# Varying a minibinder against 6,7-dimethyl-8-ribityllumazine synthase

The target was 6,7-dimethyl-8-ribityllumazine synthase from Verrucomicrobiota.

Target sequence: MSQLSPSSLQIDGSDFRIGIVAARFNEEYVAGLLDGAVAALKSSGVADDAIVVERVPGSNELPVAAKFLVESGKFDAVIALGVVIAGGTRHYEMVSDSANYGLQEVAITTGTPVVAGLIVGDNEEQVRERCIGSIPKGTEFGQCALEMAQLRRNYS

Starting binder sequence: SNDEDDVKHYIRVQKFFMMLMRRFLKENADEDNSVLKEILRRKEEVLELHKNGEISGAEMLRRMFGLNSLFNELFQ

Folding the sequences together gives this model.
């Protein structure tokens, strides 16, 4: 029944510039998120040269890298992409919690939208489905970035 | 400068991460956590060296990136 439709989100992305920071750790799944996010941005009219992608070692480096992009003043929104997989202990929560904490702080203190595109999964199958499979979260992160960029512009 | 503010932000995030590590160690004191304890000790040392002016902010970031990568390799 429910479907996110391009027609229901009617955001013209042709004048937006979007930064993306993507972790290298868990590369296959992060690549899926990145492909989905970029495709969503392009389908809404964001120009190829208006999408800038930066890579970092892991999810804990996403906040500071997002801050680098935000502080450049070049972007209407930034998308941070990372994948954290539970390894049988709760160590993964330390990574995801600290990354989310830092990303929220960047967005709030700078006023630039930052999409916290972290996928946290119990196992590889769950993560694969969300990043590459039938539940393409990268698409949603791209759409969210455009929605937030538009919201910010409406109040600037 | 933005560089100094960026370094301060990174330190706050790393201190938050380290707080989570300390909490885990306290809650799981009856387990063998020697590797986690060593990573925490190294992160504390890196921050102390930077605080004392013995390494630059850039060097602190570089060392911290390595420790975070090690954490990921060992525990994910």
């Amino acid at each position: 029944m429910s479907q996110l439709s391009p027609s229901s989100l009617q955001i013209d992305g042709s004048d937006f510039r979007i930064g993306i920071v993507a972790a290298r750790f868990n590369e296959e799944y992060v690549a899926g998120l990145l492909d989905g996010a970029v495709a969503a941005l392009k389908s809404s009219g964001v120009a190829d040269d208006a999408i800038v992608v930066e890579r970092v070692p892991g999810s804990n480096e996403l906040p500071v890298a997002a801050k680098f992009l935000v502080e450049s003043g070049k972007f209407d929104a930034v998308i941070a992409l990372g994948v954290v997989i539970a390894g049988g202990t709760r160590h993964y929560e330390m990574v995801s919690d600290s990354a989310n904490y830092g990303l929220q702080e960047v967005a709030i203190t700078t006023g630039t939208p930052v999409v916290a595109g972290l996928i946290v999964g119990d196992n590889e199958e769950q993560v694969r489905e969300r990043c590459i499979g039938s539940i393409p979260k990268g698409t949603e992160f791209g759409q969210c970035a455009l929605e937030m960029a538009q919201l910010r512009r409406n109040y600037s | 400068s933005n560089d100094e503010d960026d370094v301060k932000h990174y330190i706050r995030v790393q201190k938050f991460f380290m707080m989570l590590m300390r909490r885990f160690l306290k809650e799981n004191a009856d387990e063998d956590n020697s590797v986690l304890k060593e990573i925490l000790r190294r992160k504390e040392e890196v921050l102390e060296l930077h605080k004392n002016g013995e390494i630059s902010g850039a060097e602190m970031l570089r060392r911290m990136f390595g420790l975070n990568s090690l954490f990921n390799e060992l525990f994910q």

All structures and binding outcomes here were predicted by computation, not measured.

## Candidate 1: F17V + F75N

In the starting binder, F17 on helix 1 rested against target N60, M94 and S98, while F75 on helix 3 lay on target H91. Predicted binding was far weaker with both replaced, so the start remained the incumbent, the best design so far. No reliable pose emerged, but removing two aromatic rings probably cost too much buried surface.

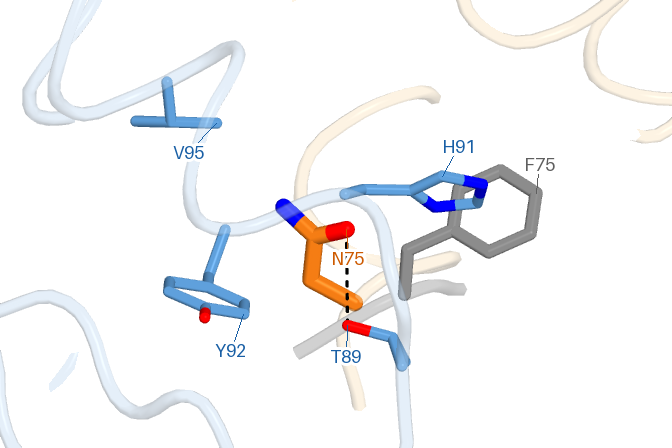
F75N, with the old side chain in gray, the new one in orange, and target T89, H91, Y92 and V95 in blue. Dashes in these pictures mark polar contacts in a single prediction; a bond that most other predictions lack is treated as absent in the text.

## Candidate 2: N2M + F17L

The binder's loop residue N2 had touched and hydrogen-bonded to target E71, and F17 had spanned target N60, M94 and S98. The modelled interface deteriorated sharply. M2 lay on target F68 instead, and L17 no longer reached target N60. Either lost interaction could have mattered.

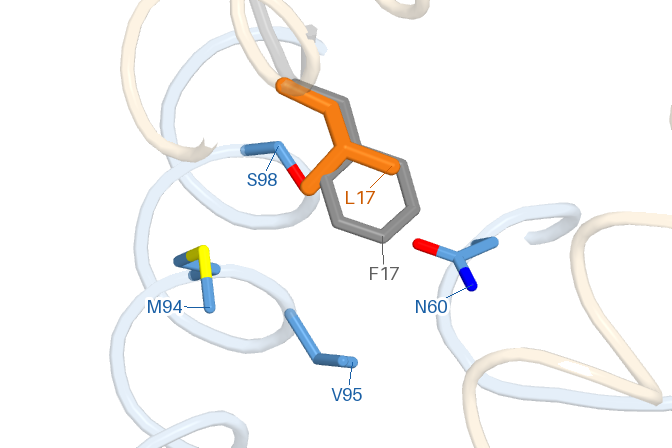
F17L beside target N60, M94, V95 and S98.

## Candidate 3: L20W + F65R

L20 on binder helix 1 had touched target M94, and F65 on helix 3 had touched target E61. This pair was expected to hurt badly, and the binder could not be placed with confidence. Tryptophan may have been too bulky, and arginine's potential to pair with glutamate evidently did not rescue the combination.

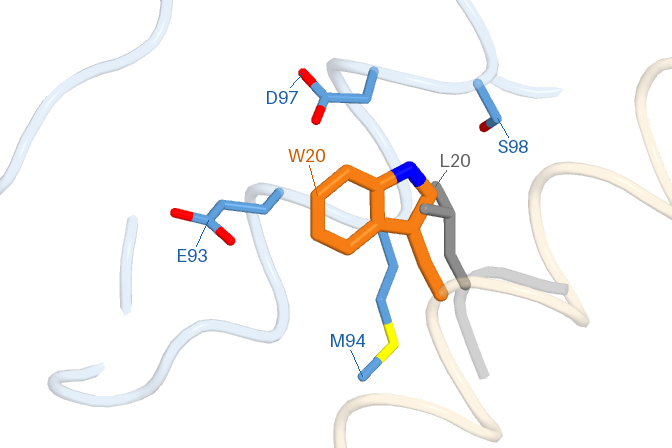
L20W with target E93, M94, D97 and S98.

## Candidate 4: L61F + F75M

Both mutations fell on binder helix 3, where L61 had grazed target F68 and F75 had leaned on target H91. Predicted binding was essentially unchanged, and the incumbent stayed. F61 reached target V64, while M75 kept the histidine contact and added a hydrogen bond from its backbone. Methionine's long nonpolar chain seemed a workable substitute for the ring, unless F61 masked a loss.

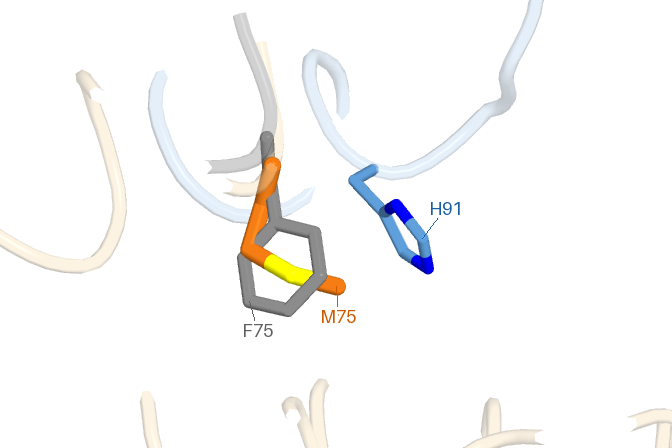
F75M next to target H91.

## Candidate 5: Y10L + F17L + L36M + F65Y

On binder helix 1, Y10 had met target V64, and F17 target N60, M94 and S98. L36 on helix 2 had met target H91, and F65 on helix 3 target E61. The modelled interface deteriorated severely. With no dependable pose, the cause stayed unclear, though F17L had now appeared in two poor combinations.

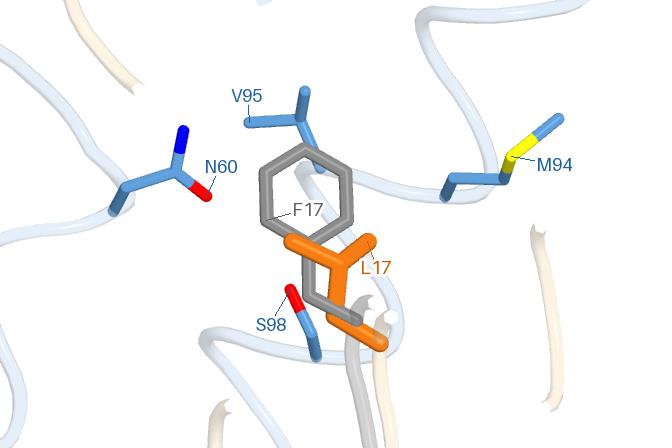
F17L among target N60, M94, V95 and S98.

## Candidate 6: R12K + N72D

R12 on binder helix 1 had formed a salt bridge with target E105, and N72 on helix 3 had rested on target F25. Predicted binding was stronger, and this candidate became the incumbent. K12, also positive, preserved the bridge, D72 kept the same neighbor, and binder V13 gained contact with target G102. The helix may have settled closer, but such similar contacts explained little.

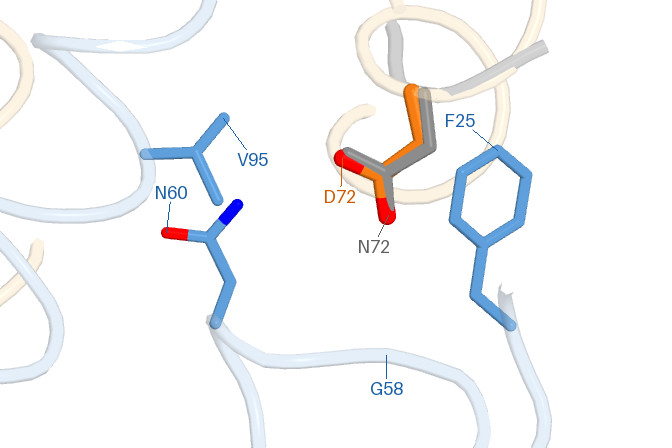
N72D with target F25, G58, N60 and V95.

## Candidate 7: N2D + F24W

In the new incumbent, N2 had no consistent partner, while F24 on helix 1 lay against target H91 and M94. The mutations were expected neither to help nor to hurt, and were not kept. D2 remained unengaged, and W24 extended the existing contacts to target R90. There was apparently room for a larger ring, with no evident reward.

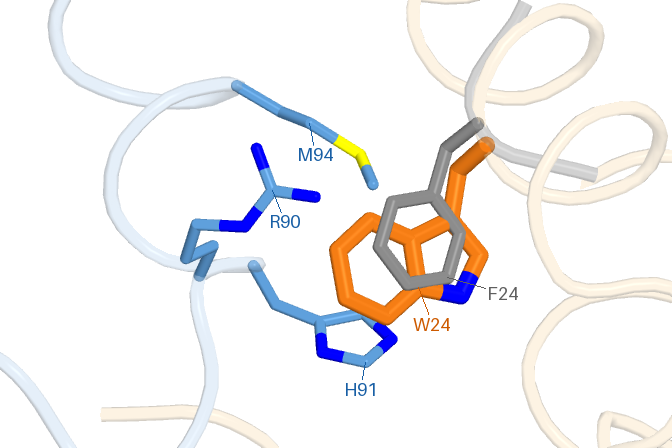
F24W near target R90, H91 and M94.

## Candidate 8: L20I + F71V

Binder L20 had sat on target M94, and F71 on helix 3 had covered target H91, M94 and V95. Predicted binding became much weaker, with no trustworthy pose to inspect. Isoleucine and valine both branch close to the backbone, which helices tend to disfavor, and valine probably could not fill the ring's space.

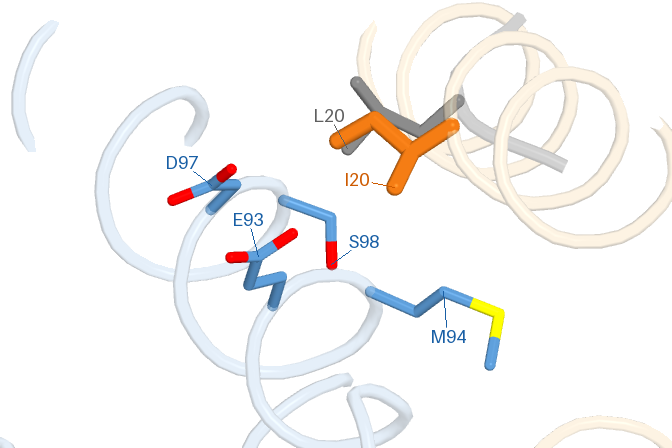
L20I alongside target E93, M94, D97 and S98.

## Candidate 9: F17M + D72T

The incumbent's F17 contacted target N60, M94 and S98, and its D72 contacted target F25. With these mutations, the modelled interface deteriorated. T72 kept its partner, but M17 held only target S98. Hydrogen bonds also vanished between binder N68 and target E61, and between binder Q76 and the backbone of target I85, suggesting a less well seated helix 3.

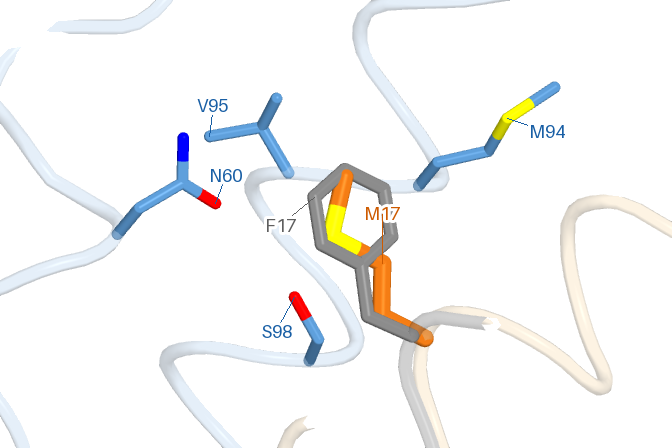
F17M with target N60, M94, V95 and S98.

## Candidate 10: D6N + F17L

D6 on binder helix 1 had made a salt bridge to target K67 and touched target F68; F17 had met target N60, M94 and S98. The pair was expected to hurt. Neutral N6 made a hydrogen bond in place of the bridge, and L17 again missed target N60. A new hydrogen bond from binder D72 to that asparagine seemingly failed to compensate.

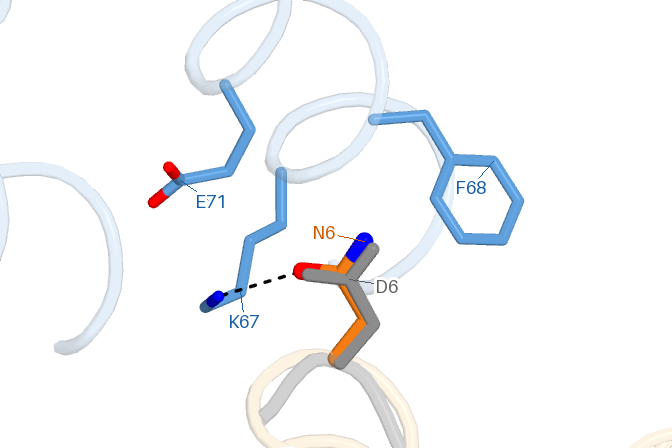
D6N beside target K67, F68 and E71.

## Candidate 11: Y10F + F17N

Along binder helix 1, Y10 had rested on target V64, and F17 on target N60, M94 and S98. The modelled interface improved, and both mutations were carried forward. F10 stayed on the valine, a nonpolar neighbor that may have suited a ring without a hydroxyl. N17 touched only target S98 but hydrogen-bonded to it, and binder L36 gained target M94. Either mutation could have supplied the benefit, so Y10F might have hidden a cost at position 17.

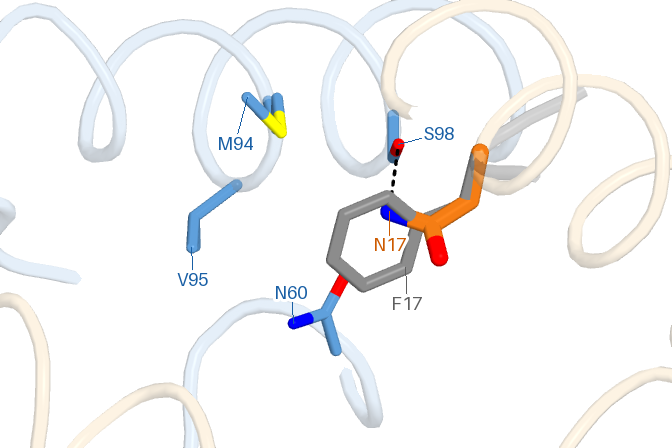
F17N near target N60, M94, V95 and S98.

## Candidate 12: N2I + D3S + H9F + N17F

In the incumbent's opening loop, N2 touched target E71 and D3 had no regular partner. H9 on helix 1 lay among target P63, K67, G102 and V106, hydrogen-bonding to the glycine's backbone, while N17 bonded to target S98. Together the mutations were expected to help, making this the incumbent.

I2 settled on target F68, and S3 stayed free. F9 gave up the hydrogen bond but added target V64, and F17 regained target N60 and M94. Fuller nonpolar packing was a plausible reason, although no single mutation could be credited.

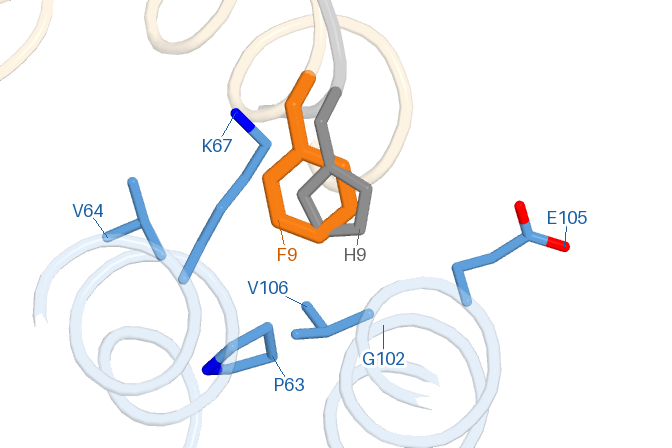
H9F among target P63, V64, K67, G102, E105 and V106.

## Candidate 13: K12V + F75S

Binder K12 had paired with target E105, and F75 had lain on target H91. Weaker predicted binding followed. V12 lost the salt bridge and only brushed target Y101. S75 still touched the histidine and gained a hydrogen bond between its backbone and that of target G87, probably too little to repay the lost charge and ring.

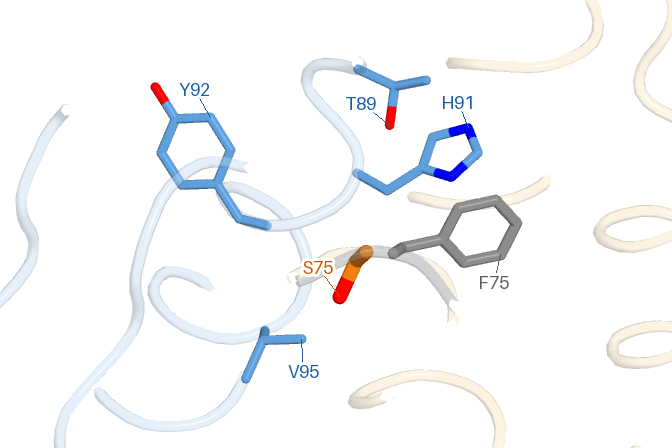
F75S with target T89, H91, Y92 and V95.

## Candidate 14: F9W + F17S

Binder F9 had nestled among target P63, V64, K67, G102 and V106, with F17 against target N60, M94 and S98. The modelled interface deteriorated greatly. W9 traded target G102 for E105, S17 offered only a hydrogen bond to target S98, and binder I2 and D5 lost their holds on target F68 and K67, respectively. The larger ring may have displaced the start of the helix while serine removed packing farther along.

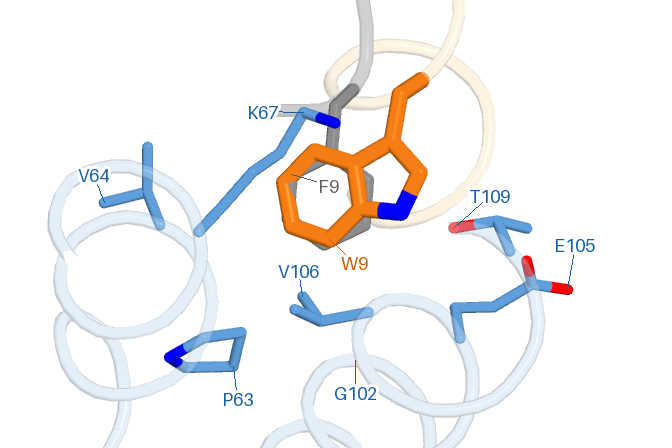
F9W amid target P63, V64, K67, G102, E105, V106 and T109.

## Candidate 15: F71V + E73N

On binder helix 3, F71 had covered target H91, M94 and V95, whereas E73 had only skimmed target F25. Predicted binding was weaker. N73 stayed marginal, V71 scarcely reached target M94 and V95, and binder M21, F24 and L36 each lost contact with target M94 or H91. The ring therefore seemed to support a whole nonpolar cluster, consistent with candidate 8.

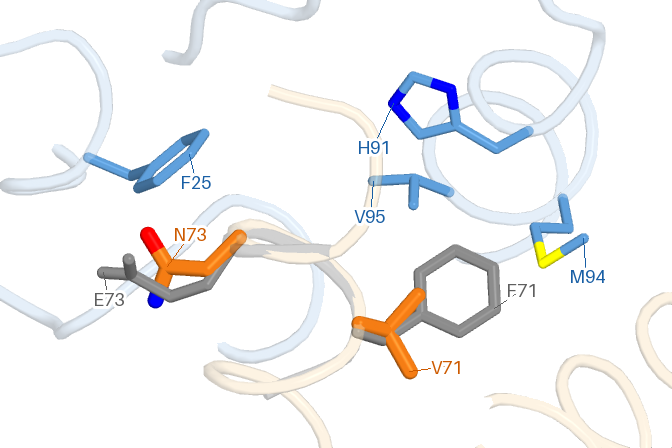
F71V + E73N with target F25, H91, M94 and V95.

## Candidate 16: D6E + F65H

Binder D6 had bridged to target K67 and touched target F68, while F65 had rested on target E61. These mutations were expected to hurt. E6 touched the lysine without a salt bridge and remained near the negative target E71; H65 shifted to target P57. Keeping the charge was apparently insufficient, perhaps because the longer side chain misplaced it.

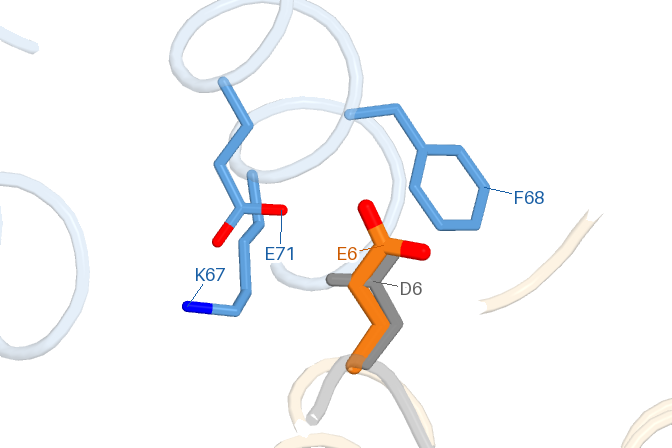
D6E next to target K67, F68 and E71.

## Candidate 17: D5E + F10N

On binder helix 1, D5 had formed a salt bridge with target K67, and F10 had covered target V64. The modelled interface deteriorated. E5 lost the bridge yet stayed near the like charge of target E71, and the small, polar N10 hardly met the valine. Poorer charge geometry and reduced nonpolar cover were both plausible causes.

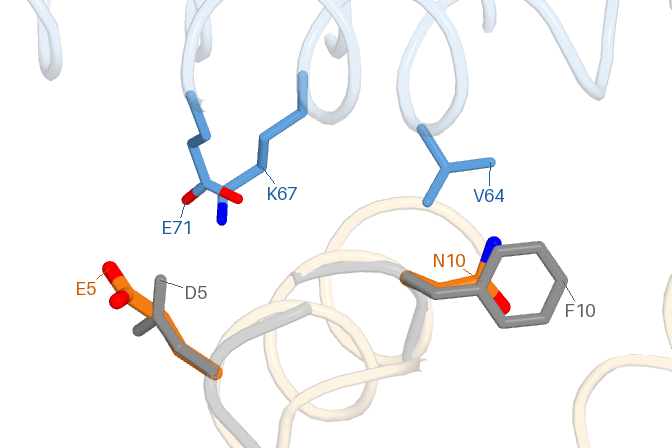
D5E + F10N near target V64, K67 and E71.

## Candidate 18: D6E + F9V + K12A + F75I

Binder D6 and K12 had bridged to target K67 and E105, respectively. F9 had filled the patch around target P63, V64 and V106, and F75 had met target H91. Predicted binding was far weaker. Both bridges disappeared, as did that of binder D5, and V9 retained only target K67, although I75 still touched the histidine. Losing charge pairing and packing together probably loosened helix 1.

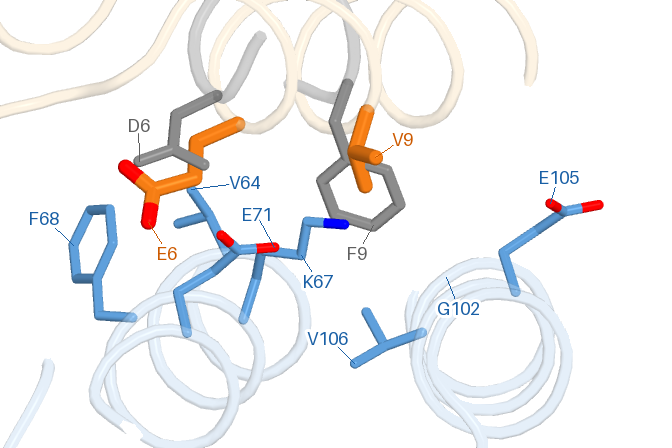
D6E + F9V with target V64, K67, F68, E71, G102, E105 and V106.

## What the predictions favored

Candidate 12 was the best overall, with a confidently modelled interface and far stronger predicted binding than the start. It carried N2I + D3S + H9F + Y10F + R12K + N72D, with position 17 back at its original phenylalanine.

Final binder sequence: SISEDDVKFFIKVQKFFMMLMRRFLKENADEDNSVLKEILRRKEEVLELHKNGEISGAEMLRRMFGLNSLFDELFQ

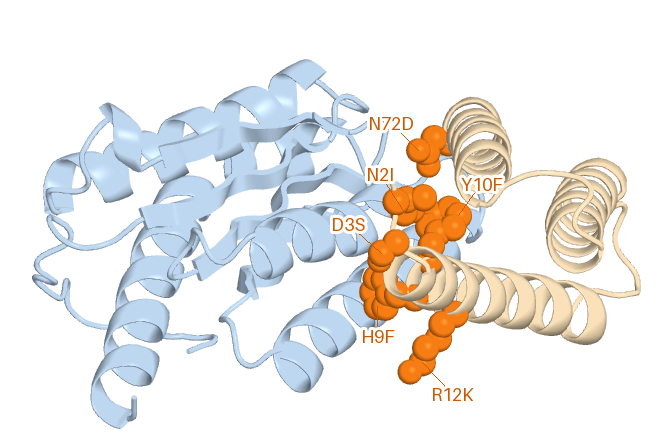
The final complex, with the target in pale blue, the binder in pale orange, and side chains differing from the start as orange spheres.

The predictions favored a binder face rich in phenylalanine: F9 in the patch formed by target P63, V64, G102 and V106, F10 on target V64, and F71 on target H91, M94 and V95. Binder L20, M21, F24, L36 and F75 completed that last cluster, where tryptophan at 24 and methionine at 75 appeared tolerated. At 17, phenylalanine made the broadest contacts, though asparagine also appeared in an improved candidate.

Around this core, the favored design placed short acidic side chains, D5 and D6, beside target K67, and a positive one at 12 beside target E105. Binder F16 on target Y101 and the hydrogen-bonding binder residues N68 and Q76 also belonged to the interface, but were never varied.

The predictions disfavored combinations containing valine at binder position 71, valine or tryptophan at 9, leucine or asparagine at 10, or leucine, methionine, valine or serine at 17. The same held for glutamate at 5 or 6, an uncharged residue at 6 or 12, a small polar residue at 75, and the replacements tried at 20 and 65. Because every candidate combined mutations, each preference at a single position remained an inference.